The target was a thioredoxin domain-containing protein with the sequence: MAMRIHRPREDAEFTFILGMSGVPVLAYFIGTWPKAIEPCRVMDLVVGGIADEYTGRLTAARVDIARCPAATERYGITGAPSYVLLKEGEAVAHGTGPMTIAEMREFVDGHL

The starting binder was a 125-residue nanobody (VHH) with the sequence: EVQLVESGGGVVQPGGSLRLSCAASGFTFSKRTMYWYRQAAGIERELIAYIGSRGLTYYVDSVKGRFTISRDNSENTMYLQMNSLRAEDTGLYYCARRKDGSPDIDPNDLELFHWGQGTLVTVSS

The site centered on the target's helical residues T15 to M20 and the following loop, S21 to V23, with target H6, G56, R74, E88 and E90 around them. Residues are numbered sequentially along each chain, not by an antibody scheme, and belong to the binder unless marked as the target's. Every structure and outcome described here was computed, and none was measured.

Round 1 made the edit R98->K in CDR3, where the arginine hydrogen-bonded to the backbone of target M20 and rested against target G22. The variant was a much poorer predicted binder than the starting design and could not be placed reliably on the target. Since lysine kept the positive charge, the arginine's reach or its guanidinium group was probably what mattered.

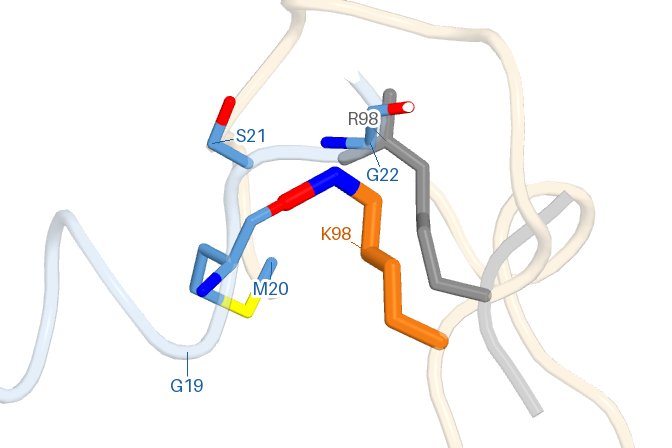
R98->K beside target G19 to G22, with the old side chain in gray, the new one in orange and target residues in blue. Each close-up shows one of several predicted models, with close polar atoms joined by dashes; the description keeps to bonds found in a majority of the models.

Round 2 tried L56->N in CDR2, replacing a leucine that lay against target T15 and R74. This gave a far poorer predicted binder, with no dependable pose. Threonine and arginine both offer nonpolar carbon surface, which a polar amide may have covered less well than leucine did.

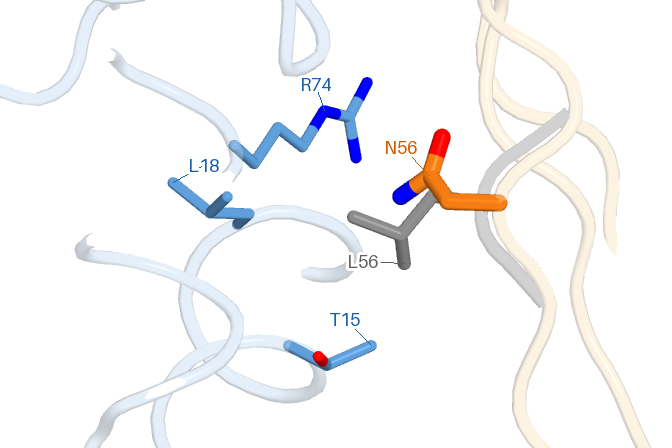
L56->N, overlaid on the earlier pose, with target T15, L18 and R74.

Round 3 combined K31->L in CDR1 with R98->M and G101->R in CDR3. K31 had grazed target E88, R98 had bonded to the target M20 backbone, and G101 had brushed target G22, V23 and G56. The result was a much poorer predicted binder whose placement was uncertain. Methionine could not donate the arginine's side-chain hydrogen bond, although the other edits may also have contributed.

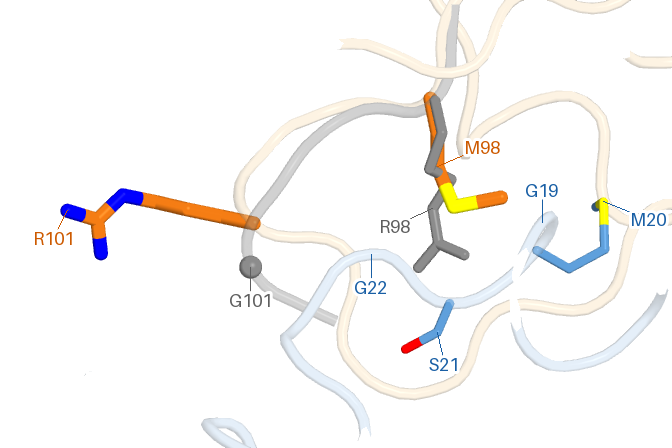
R98->M and G101->R, overlaid on the earlier pose, with target G19 to G22.

In round 4, K31->T, R98->S and D104->N were made together. Besides the contacts of K31 with target E88 and of R98 with target M20 and G22, this involved the faint ones of CDR3 residue D104 with target A2 and M20. A far poorer predicted binder emerged, without a settled pose. Serine was probably too short to stand in for R98, but its effect was not isolated.

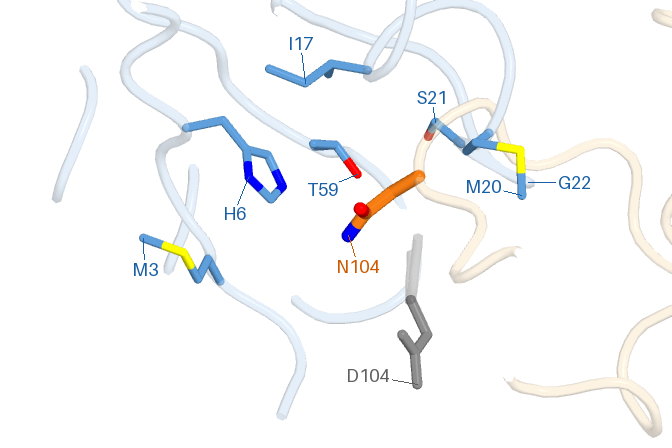
D104->N, overlaid on the earlier pose, with target residues including H6, I17, M20 and S21.

Round 5 introduced I105->A in CDR3, where the isoleucine nestled among target H6, F16, I17, M20 and S21. The alanine variant was a poorer predicted binder, and its contacts could not be assigned. Trimming the branched side chain to a methyl group probably left this largely nonpolar patch less well covered.

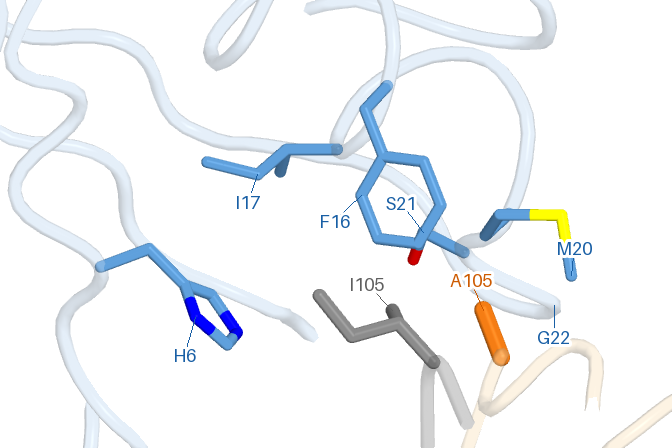
I105->A, overlaid on the earlier pose, with target residues including H6, F16, I17 and M20.

Round 6 made S102->A, at a CDR3 residue whose main chain hydrogen-bonded to that of target G22. It produced a much poorer predicted binder with no reliable pose. Alanine has the same backbone groups, so the contact did not explain the loss; the serine hydroxyl may have helped shape the loop.

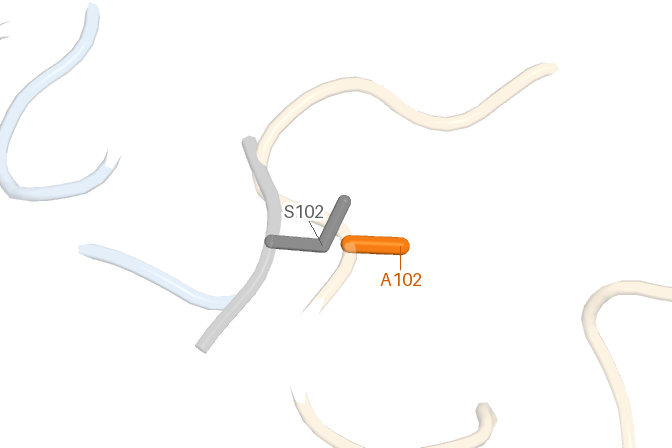
S102->A, with no target residue near enough to be drawn.

Round 7 joined K31->Y, R54->L and G101->R. In CDR2, R54 had leaned on target E90 while lying near the like charge of target R74, whereas K31 and G101 had only skimmed the target. Together the edits made a far poorer predicted binder, which could not be positioned with confidence. Any relief of charge repulsion was apparently outweighed, though by which edit remained unclear.

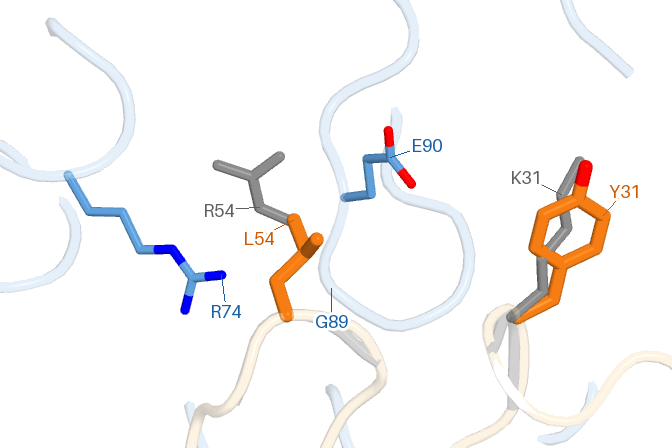
R54->L and K31->Y, overlaid on the earlier pose, with target R74, G89 and E90.

Round 8 grouped R54->L with I105->Y and D106->S. R54 had contacted target E90, I105 had covered the patch around target F16 and M20, and D106 in CDR3 had just reached target M20. This too was a much poorer predicted binder, lacking a trustworthy pose. Tyrosine may have been too bulky for the isoleucine's place, but the loss of either charged residue could also have been responsible.

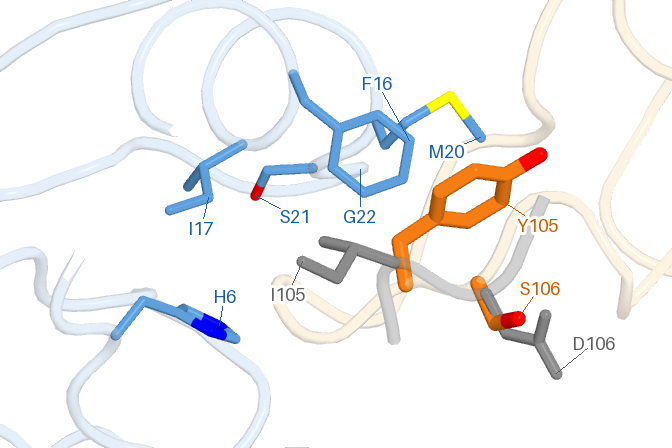
I105->Y and D106->S, overlaid on the earlier pose, with target residues including H6, F16, I17 and M20.

Round 9 tested R98->P, at the arginine that engaged target M20 and G22. The proline variant was a far poorer predicted binder, and no clear complex was obtained. Proline donates no hydrogen bond and restricts the backbone, so it may have both removed the link to target M20 and distorted CDR3.

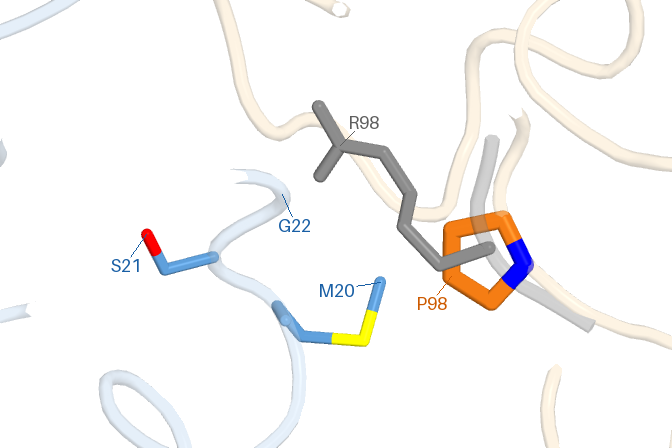
R98->P, overlaid on the earlier pose, with target M20, S21 and G22.

Round 10 comprised R54->Y, Y58->F and R98->L. R54 had met target E90, Y58 in CDR2 had lightly touched target T15, and R98 had held the target M20 backbone. The combination was a much poorer predicted binder with unresolved contacts. That matched every other replacement of R98, so little could be concluded about the CDR2 edits.

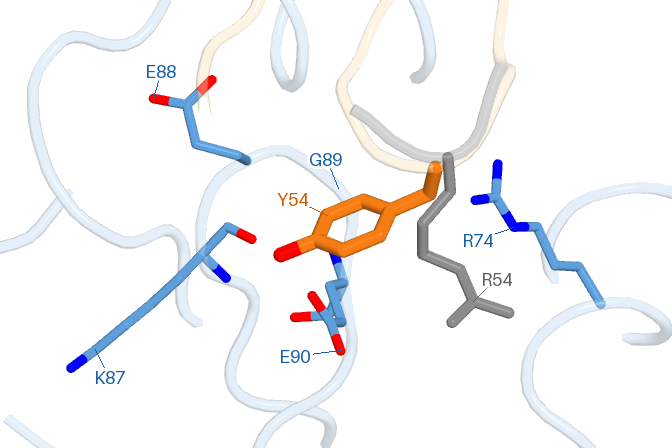
R54->Y, overlaid on the earlier pose, with target R74 and K87 to E90.

In round 11, D104->M replaced the aspartate that sat at the fringe of target A2 and M20. The edit yielded a poorer predicted binder of uncertain placement. Such marginal contacts did not account for the result, and a small polar residue may simply have suited the loop better.

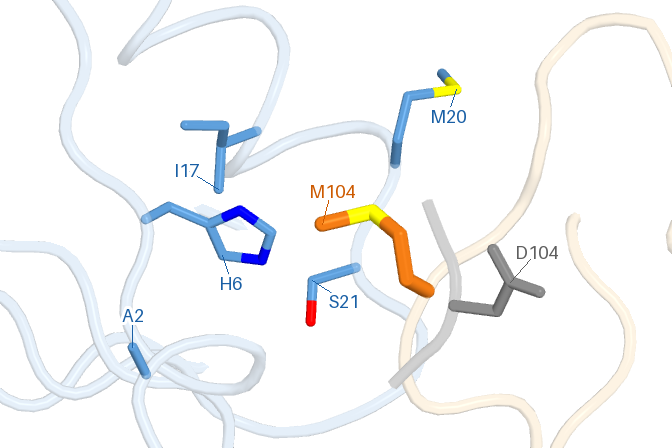
D104->M with target A2, H6, I17, M20 and S21.

Round 12 made Y50->L in CDR2. The tyrosine had lain along target T15, F16 and G19 and hydrogen-bonded to the backbone of target T15 and F16. With leucine, the nanobody was a poorer predicted binder and had no well-defined pose. The target helix probably favored a flat ring tipped with a hydroxyl, and leucine offered neither feature.

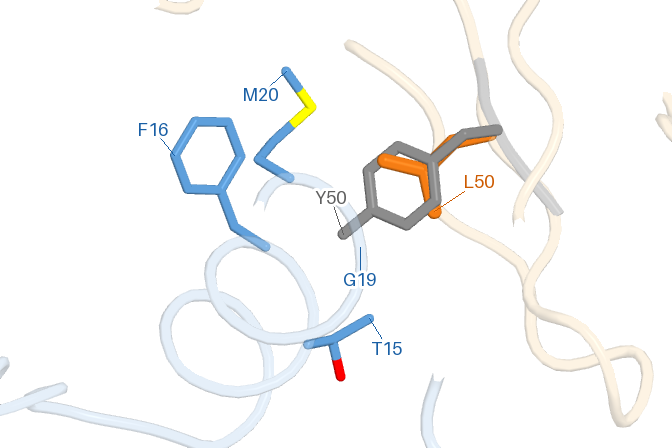
Y50->L, overlaid on the earlier pose, with target T15, F16, G19 and M20.

Round 13 tried D104->W, putting a large aromatic residue where aspartate had made glancing contact with target A2 and M20. It was a far poorer predicted binder, so the starting sequence remained the working design. No reliable pose was available, but a greater loss than with methionine suggested that nonpolar bulk was poorly tolerated here.

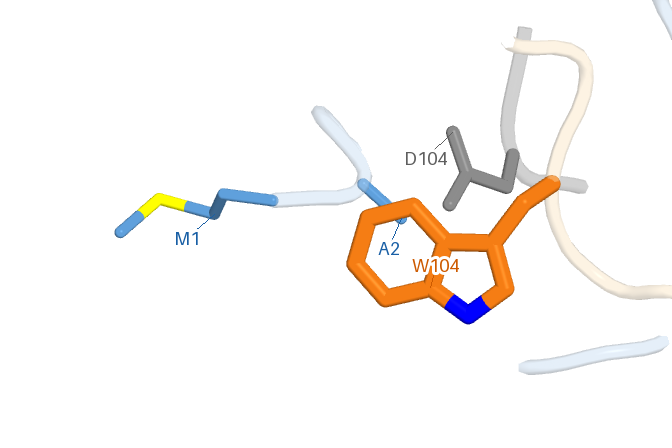
D104->W, overlaid on the earlier pose, with target M1 and A2.

Round 14 introduced T33->R in CDR1, where threonine hydrogen-bonded to target E88 through both its backbone and its side chain. The variant was a much better predicted binder and became the working design. R33 kept the backbone bond to target E88, formed a salt bridge with it, and lay against target G19 and E88. It also hydrogen-bonded to the backbone of target L18, G19 and S21. The end of a helix exposes carbonyl oxygens, and the long, positive side chain probably helped by reaching these and the nearby glutamate at once.

The surrounding contacts shifted as well. Framework residue L47 came against target M20, Y50 gained a hydrogen bond to the target G19 backbone, and the R54 backbone bonded to target E90. Meanwhile Y50 lost its packing against target F16, and P107 and F113 lost theirs against target M20.

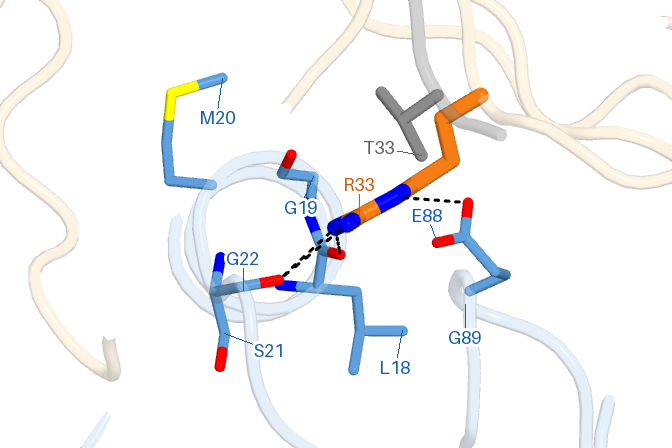
T33->R with target L18 to G22, E88 and G89.

Round 15 applied S102->T to the new working design, at the serine joined by its main chain to target G22. The outcome was a poorer predicted binder. T102 retained that hydrogen bond, so the contacts left the decline unexplained. With alanine also disfavored, the loop may have preferred a side chain that was both polar and unbranched.

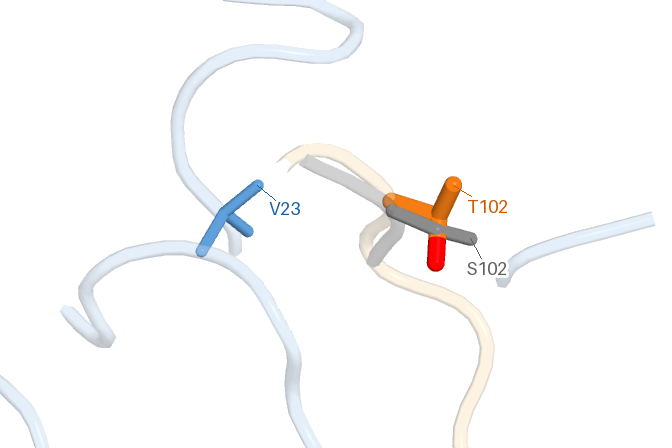
S102->T with target V23.

Round 16 combined T57->I in CDR2 with P103->A and D104->N in CDR3. T57 had brushed target T15, P103 had rested on target V23 and G56, and D104 had grazed target M20 and S21. This variant was a better predicted binder, and all three edits entered the working design alongside R33.

I57 still only skimmed target T15, A103 stayed against target G56 but no longer packed against target V23, and N104 lightly touched target M20. Elsewhere, R32 lost its packing against target E88, and R54 its backbone bond to target E90. These changes did not explain the gain, and no single edit could be credited. The result did suggest that asparagine, close to aspartate in size and also polar, was tolerated at position 104.

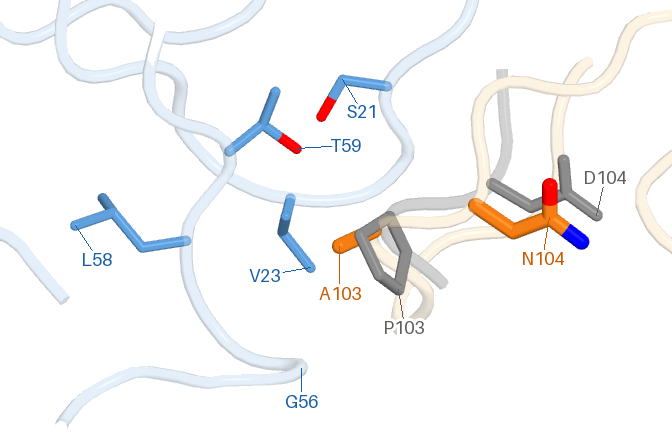
P103->A and D104->N with target S21, V23, G56, L58 and T59.

Round 17 made R33->T, restoring the original residue where arginine linked target E88 to the backbone of target L18, G19 and S21. Compared with the working design, the reverted nanobody was a far poorer predicted binder and could not be placed reliably. Short, neutral threonine presumably could not span those groups, and the edits of round 16 did not compensate.

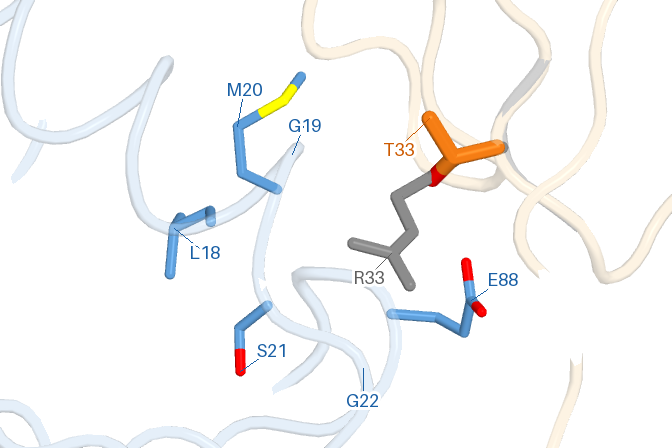
R33->T, overlaid on the earlier pose, with target L18 to G22 and E88.

Round 18 brought together R33->K, A103->G and I105->S. R33 had bridged the end of the target helix and target E88, A103 had rested on target G56, and I105 had lain against target H6, M20 and S21. A much poorer predicted binder resulted, leaving the working design unchanged.

K33 kept the hydrogen bonds and packing of the arginine but not its salt bridge. G103 only brushed target V23 and G56, and S105 packed against target M20 alone. G101 and S102 lost their main-chain bonds to target G22, although R98 gained contact with target S21 and P107 with target M20. The missing salt bridge and a looser CDR3 were both plausible causes, and they could not be separated.

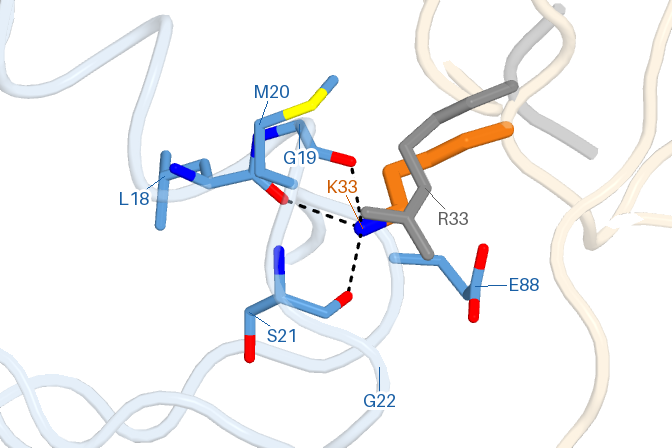
R33->K with target L18 to G22 and E88.

The best design overall was that of round 16, carrying T33->R, T57->I, P103->A and D104->N. It was a far better predicted binder than the starting nanobody, although its interface was modelled with only moderate confidence. Its sequence was: EVQLVESGGGVVQPGGSLRLSCAASGFTFSKRRMYWYRQAAGIERELIAYIGSRGLIYYVDSVKGRFTISRDNSENTMYLQMNSLRAEDTGLYYCARRKDGSANIDPNDLELFHWGQGTLVTVSS

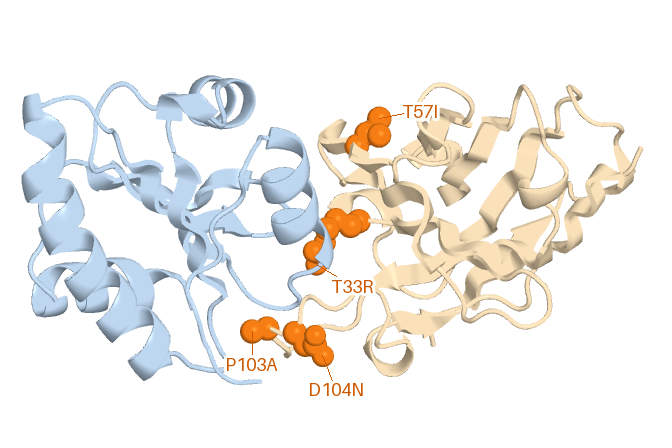
The whole final complex, with the target in pale blue, the binder in pale orange and the side chains that differ from the start as orange spheres.

Overall, the predictions favored a binder that hydrogen-bonded to the target's exposed backbone from T15 to G22 and met its nearby glutamates with positive charge. The clearest preferences were for arginine at position 33, spanning the helix end and target E88, and arginine at 98, reaching the target M20 backbone. Tyrosine was favored at 50 along the helix, as were the sizeable aliphatic side chains of L56, against target T15 and R74, and I105, against target H6, M20 and S21. In the final model Y35 also bonded to the target G19 backbone, L47 covered target F16 and M20, and R32 and R54 formed salt bridges with target E88 and E90, respectively, but none of these positions was edited on its own.

In CDR3, where G101 and S102 paired with the main chain of target G22, the predictions favored serine at 102 and a small polar residue at 104, and accepted alanine at 103. They weighed against replacing R33 or R98, putting leucine at 50 or asparagine at 56, shrinking I105, and adding nonpolar bulk at 104.